Client: My target is a RimJ/RimL family N-acetyltransferase from Micromonosporaceae: MFPVRLVGRRVTLREVTTADAEAVGRVLGHPLVAERFPCEETPLRVPVGEPRAAYHLVVEKDAEVVGGGALRITSTTHGRGEICYVLHPDWWGQGLATETARLLVDLGLRDLGLHRIEATVDDDNGGAQRVCEKIGMRYEGRTRGYLQVGGVWRDSVRFATLAGDGG

My starting design is a 77-residue minibinder: SREAEIVAGLREESHFFLFFLLDQIILDRIARAPGLSPREMARSSRAVRRALARVRMSPRARERLERLVRFAEERAR

Co-folded model of the target and the binder:
């Protein structure tokens, strides 16, 4: 599905373009963001000619790029997807992350017909955990030592929602 | 084609959300490169390189992304 445009009450998610380079750099380079999100590569094997497996979008508020959001299809066979998002810290605490996450879940469950959407969140990130709760995702457990950030192993927690959960 | 192979390589090597945003910016530049003058490409390249400079990443990841920026510049000629 391309291009994707997800219109919410306060935010719009849209396809990334070259014009977004400086705004994306400001978000990803912010110390509070860099502290929470390791920028290490992990290979994702997506064969050429396969259906679109990753939706990488910028988040706009009033025509300003304030962050990014993504949905990745982690299993086509089992209808599983994973969401993530990041906003510039100036926009935290205003409900924009909740709206972003809801739009991504709806993309996966309603538009793409996926069965299960997951989110993996840092154990120390109470704000992101509350976002998962607010959009109706269910807590499923702690994953110990899930990521290394700045040489320190960090735990994560998993949330998920299913197509049948009322969403 | 060579462009399709490069695009496939980027997709295979990117797993983290943050790198996906950078990957998409660079893929968009590669797609636009044939329509840009050398001067237009240079301005665009500076913007992308400034963004890359703000983001902490491994030297290997940085070199890979820089090579792709140069590839887009070569396509503008």
């Amino acid at each position: 599905m391309f291009p994707v445009r997800l219109v919410g009450r306060r935010v719009t998610l849209r396809e990334v373009t070259t014009a977004d380079a400086e705004a994306v750099g400001r978000v990803l380079g912010h110390p509070l963001v860099a502290e929470r999100f390791p920028c290490e590569e992990t290979p994702l094997r997506v064969p050429v000619g396969e259906p679109r497996a990753a939706y990488h979008l910028v988040v706009e508020k009033d025509a300003e790029v304030v962050g990014g959001g993504a949905l990745r299809i982690t299993s086509t066979t089992h209808g599983r997807g994973e969401i993530c998002y990041v906003l510039h810290p100036d926009w935290w605490g205003q409900g924009l992350a909740t709206e972003t996450a809801r739009l991504l879940v709806d993309l996966g469950l309603r538009d793409l017909g996926l069965h299960r959407i997951e989110a993996t969140v840092d154990d120390d990130n109470g704000g992101a955990q509350r976002v998962c709760e607010k959009i109706g995702m269910r807590y499923e457990g702690r994953t110990r030592g899930y990521l290394q950030v700045g040489g320190v192993w960090r735990d994560s927690v998993r949330f998920a929602t299913l197509a049948g959960d009322g969403g | 084609s060579r462009e399709a192979e490069i695009v496939a390589g980027l997709r295979e090597e990117s797993h983290f959300f943050l790198f996906f945003l950078l990957d998409q910016i660079i893929l968009d530049r590669i797609a636009r490169a044939p329509g840009l003058s050398p001067r237009e490409m240079a301005r665009s390249s500076r913007a992308v390189r400034r963004a890359l400079a703000r983001v902490r990443m491994s030297p290997r990841a940085r070199e890979r992304l820089e090579r792709l920026v140069r590839f887009a510049e070569e396509r503008a000629r």

How does it sit?

Consultant: Nothing here is measured in a lab: structures and outcomes alike are computed predictions. The binder's second helix supplies most of the interface. Its Phe17, Leu18, Leu21, Leu22 and Ile25 cover a largely hydrophobic target surface including Val16, Val24, Leu28, Phe37 and Cys84. The third helix lies along target residues Ala21 to Arg26, with binder Arg50 forming a salt bridge to target Glu22.

Client: Binder Ile25 rests on target Val16, Ala21 and Val24, and binder Arg54 on target Gly25 and Arg26. Would you keep I25E/R54A or drop it?

Consultant: Drop it; predicted binding suffers badly. No reliable pose emerges. Burying a carboxylate among hydrophobic groups is probably costly, though shortening the arginine may contribute.

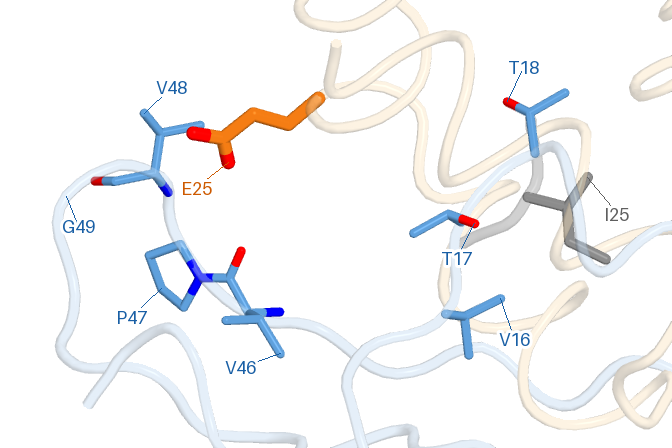
I25E overlaid on the earlier pose, with the old side chain gray, the new one orange, and target residues including Val16 and Thr18 blue. Throughout, dashed lines are the polar contacts of just the one model drawn; the discussion ignores those that don't recur across predictions.

Client: Binder Ala51 touches target Ala21. Would A51G strengthen the grip?

Consultant: No, the predicted grip weakens, and the binder's placement becomes uncertain. Glycine removes the contacting methyl group and may loosen the third helix.

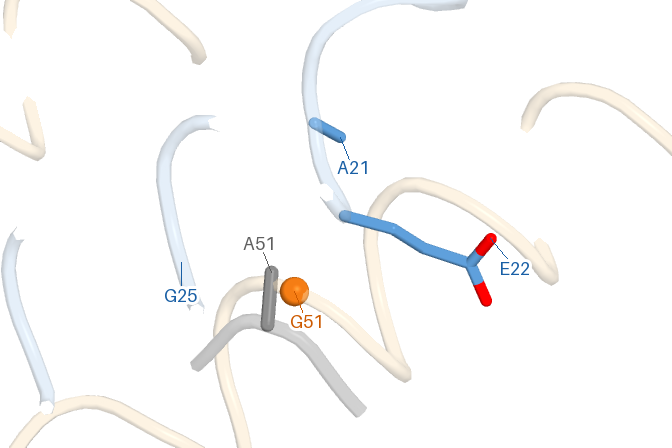
A51G beside target Ala21, Glu22 and Gly25.

Client: Binder Asp28 touches target Thr17 and hydrogen-bonds to Thr18, while binder Arg56 grazes target Ala34 and Cys39. If I introduce D28S/R56W, does binding go down?

Consultant: Yes, predicted binding drops sharply, leaving no dependable pose. Serine may be too short to preserve those hydrogen bonds, or the bulky tryptophan may fit poorly.

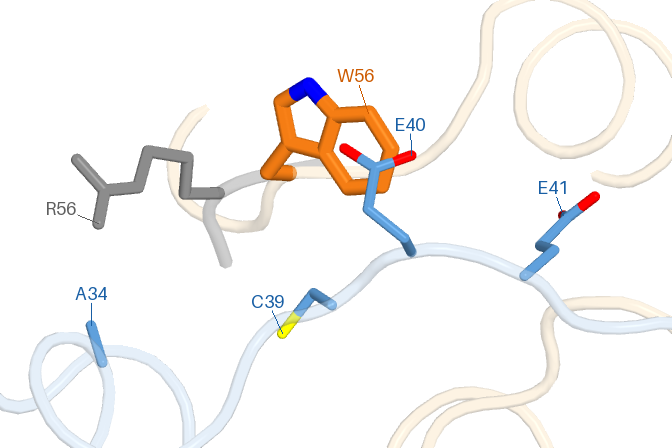
R56W overlaid on the earlier pose, near target Ala34, Cys39, Glu40 and Glu41.

Client: Binder Ile25 and Ala51 both contact target Ala21. Could I25V/A51Q boost binding?

Consultant: No, it is predicted to reduce binding greatly, and the new contacts are unresolved. Valine may underfill the hydrophobic patch and glutamine may crowd it, but their effects can't be separated.

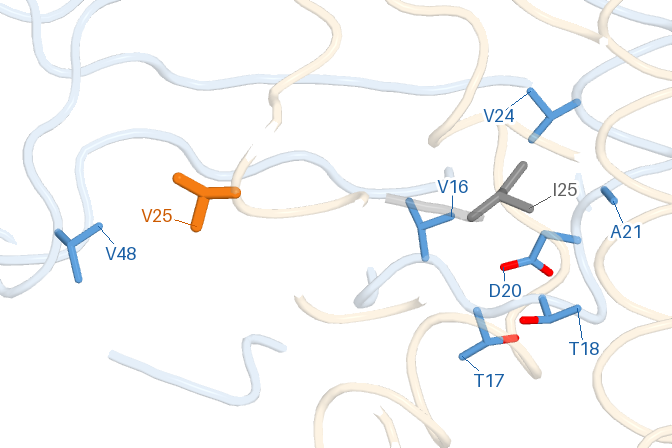
I25V overlaid on the earlier pose, near target Val16, Ala21 and Val24.

Client: Binder Phe16 only brushes target Thr42, and binder Phe20 lies against target His56. After F16S/F20S, how well does it bind?

Consultant: Far better than before, by prediction, so this design becomes the current lead. The serines sit against Thr42 and His56 respectively, and the pose shifts. Binder Asp23 gains a salt bridge to target Arg45, and binder Arg64 reaches target Glu41, although it also nears the like-charged Arg45. Binder Gln24 loses its hydrogen bond to target His56. Removing one or both rings may let the binder settle more comfortably.

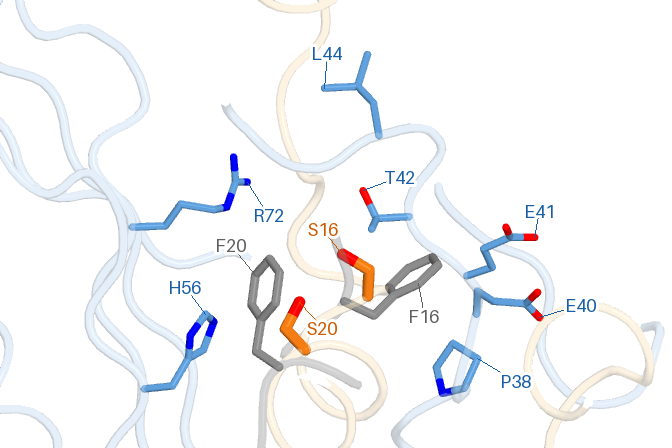
F16S/F20S with target residues including Glu40, Thr42 and His56.

Client: Given that salt bridge from binder Asp23 to target Arg45, should D23A go into affinity maturation?

Consultant: Yes; it boosts predicted binding and joins the current lead. The alanine nestles against target Leu44, binder Leu21 gains contact with target Val16 and Val24, and binder Ser58 forms a backbone hydrogen bond with target Cys39. Binder Arg64 is also no longer close to target Arg45. Better nonpolar packing and less repulsion may outweigh the lost bridge.

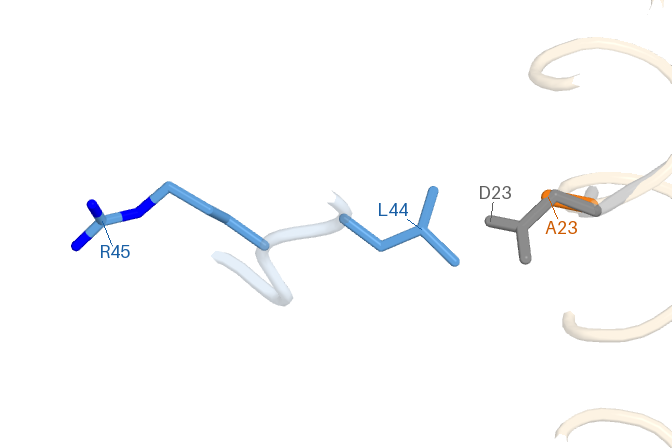
D23A beside target Leu44 and Arg45.

Client: Binder Arg2, in the first helix, hardly reaches target Trp92. Would you keep R2P or drop it?

Consultant: Either way; predicted binding hardly changes, so the current lead stays. The pose moves, and proline finds no lasting partner, suggesting that this position contributes little.

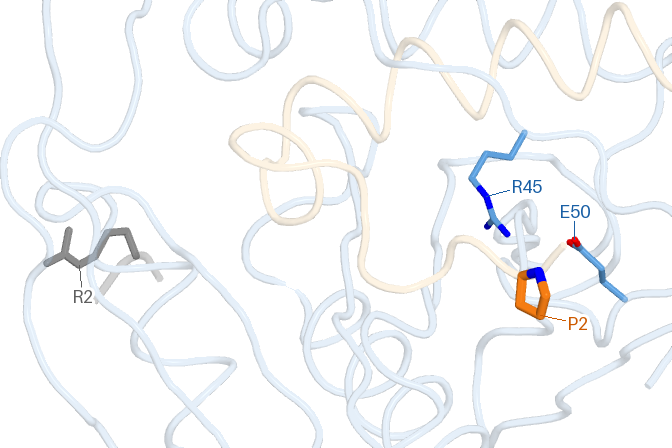
R2P near target Arg45 and Glu50, with the old binder overlaid on the new pose.

Client: Binder loop residue Arg11 touches target Phe37 and Leu147 and hydrogen-bonds to the backbone of target Arg36. Binder Arg29 bonds through its own backbone to target Thr18. Would R11W/R29L strengthen the grip?

Consultant: Yes, modelled binding strengthens, and both replacements enter the current lead. Tryptophan lies against target Thr42 and Arg72, while leucine keeps the backbone bond and adds packing against Thr18. The broad ring may suit Arg72 better than another positive charge would, but either replacement could account for the gain.

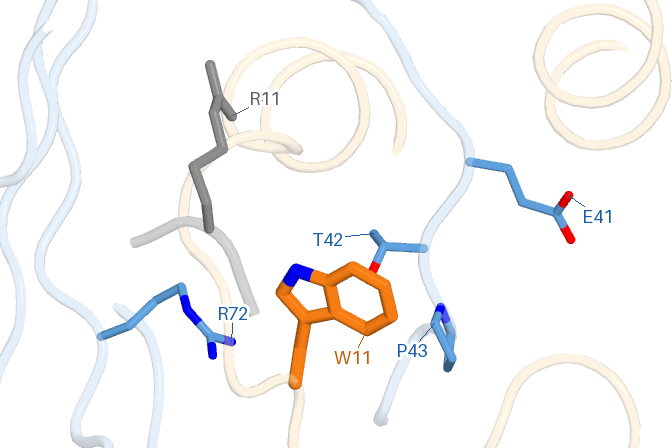
R11W near target Thr42 and Arg72, with the old binder overlaid on the new pose.

Client: Binder Phe17 sits among target Phe37, Gly69, Ala70, Cys84, Tyr85 and Val86, and binder Met57 touches target Cys39. If I introduce F17Y/M57V, does binding go down?

Consultant: Yes, predicted binding falls steeply. In a shifted pose, tyrosine hydrogen-bonds to target Arg72 and Glu82 but leaves Phe37, Gly69, Tyr85 and Val86. Valine scarcely reaches Cys39. The hydroxyl may draw the ring out of its hydrophobic pocket, though losing methionine could also matter.

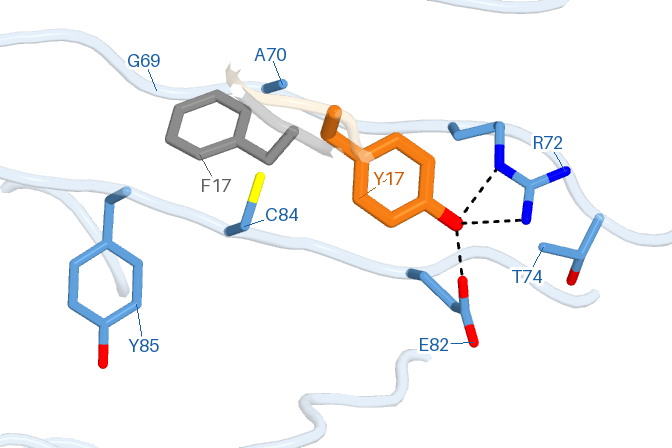
F17Y with target Ala70, Arg72, Glu82 and Cys84.

Client: Binder Glu13 skims target Arg72 and Tyr146, while binder Phe19 lies across the target loop at Glu40, Glu41, Thr42 and Leu44. Could E13K/F19R boost binding?

Consultant: No, it is expected to reduce binding. The pose shifts, and lysine makes a backbone hydrogen bond with target Thr42. The new arginine touches target Cys39 and forms a salt bridge with Glu41, while binder Arg64 loses its own. Trading one bridge for another may not repay the lost aromatic packing, although neither replacement is assessed alone.

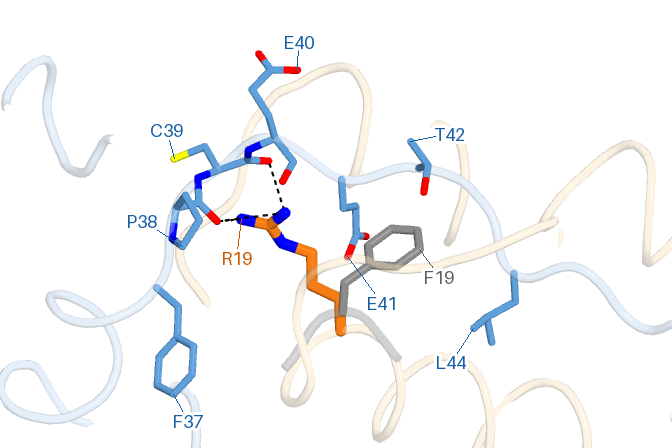
F19R beside target Cys39, Glu41, Thr42 and Leu44.

Client: Binder Ile6 has no consistent partner, and binder Gln24 touches target Val16 and His56. After I6L/Q24H, how well does it bind?

Consultant: About as well as before, in the predictions, so neither is carried forward. Leucine stays off the interface. Histidine touches and hydrogen-bonds to target His56 but gives up Val16, perhaps an even exchange.

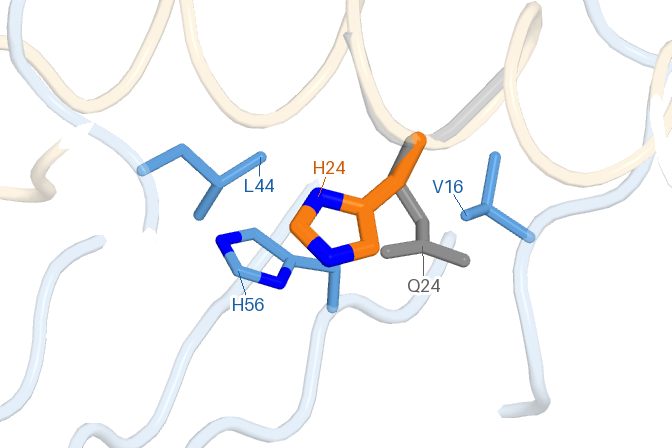
Q24H with target Val16, Leu44 and His56.

Client: Binder Arg60, in the fourth helix, forms a salt bridge with target Glu41. Should R60K go into affinity maturation?

Consultant: It's optional; predicted binding seems unaffected, and the current lead keeps arginine. Lysine still touches Glu41 without the bridge, suggesting that this pairing adds little.

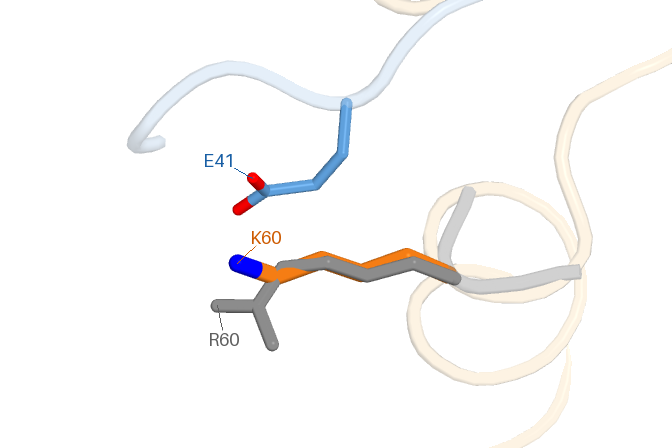
R60K beside target Glu41.

Client: Binder Arg64 also pairs with target Glu41 and hydrogen-bonds to the Thr42 backbone, while binder Glu13 grazes target Arg72 and Tyr146. Would you keep E13R/R64H or drop it?

Consultant: Either way; computed binding stays about level, and the current lead stands. The new arginine only brushes Tyr146. Histidine hydrogen-bonds to target Glu41 and touches Leu44, which may make up for the lost contacts.

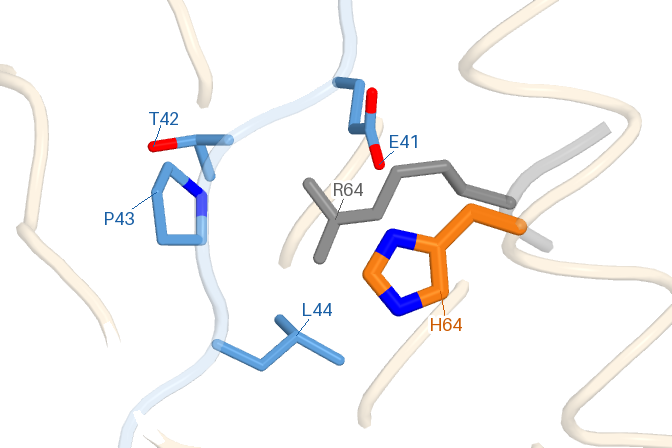
R64H near target Glu41, Thr42 and Leu44.

Client: Binder Leu27 makes no regular contact with the target. Would L27M/R64G, which also removes that arginine's side chain from target Glu41 and Thr42, strengthen the grip?

Consultant: No, predicted binding stays roughly where it was, so neither is adopted. Methionine finds no stable partner, and glycine is almost out of reach of Glu41. Binder Arg64 thus looks dispensable, perhaps because surface salt bridges compete with water.

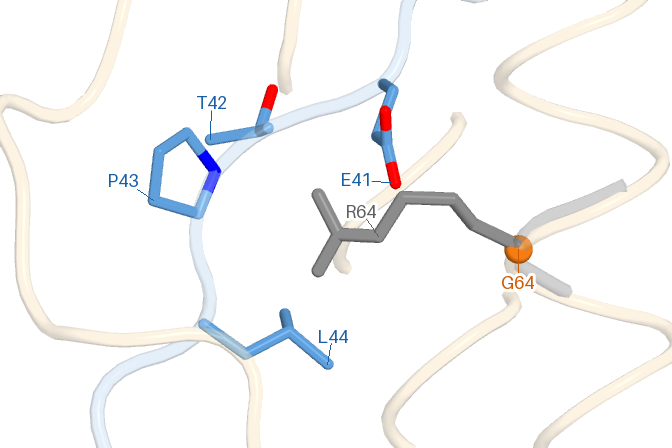
R64G near target Glu41, Thr42, Pro43 and Leu44.

Client: If I introduce L27F at that same unengaged binder position, does binding go down?

Consultant: No, it is predicted to hold steady, leaving the current lead in place. The ring reaches target Leu44 and Val46; the contacts don't explain why this brings no benefit.

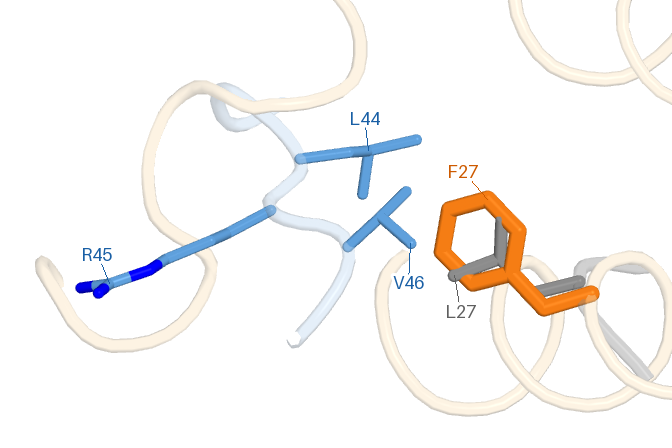
L27F beside target Leu44, Arg45 and Val46.

Client: Which design ranks best overall?

Consultant: The one carrying R11W/F16S/F20S/D23A/R29L, with a confidently modelled interface and far better predicted binding than the start: SREAEIVAGLWEESHSFLFSLLAQIILDLIARAPGLSPREMARSSRAVRRALARVRMSPRARERLERLVRFAEERAR

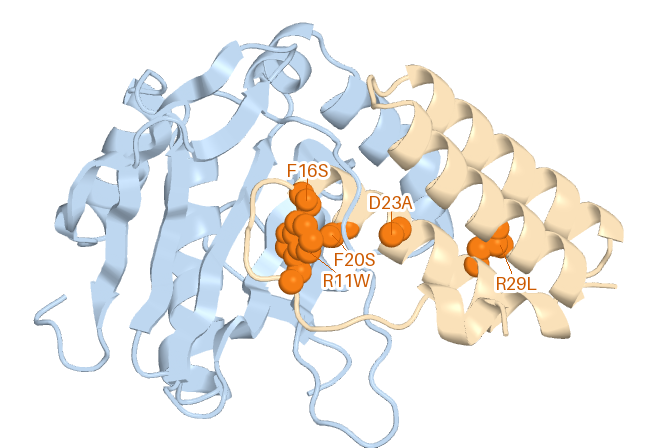
The final complex, with the target pale blue, the binder pale orange, and side chains that differ from the start as orange spheres.

Client: So what does this target want from a binder?

Consultant: The predictions favor a hydrophobic face on the binder's second helix: Phe17 in the pocket by target Cys84, Phe19 across the target's Glu40 to Leu44 loop, and Leu18, Leu21, Leu22 and Ile25 over the patch around target Val24 and Leu28. They also favor retaining binder Asp28 for hydrogen bonds to target Thr18, and a small alanine at binder position 51.

Elsewhere on the binder, they favor small side chains at 16, 20 and 23, with tryptophan at 11 and leucine at 29. Much of this rests on paired replacements, so individual credit is uncertain, and the four central leucines are supported by contacts alone.

They argue against glycine at 51 and, from paired replacements, against charge at 19 or 25, a hydroxyl at 17, or shorter side chains at 25 and 28. Binder positions 2, 6, 24, 27, 60 and 64 tolerate the replacements tried. Overall, predicted binding seems to depend more on close nonpolar fit than on salt bridges to the target's loop.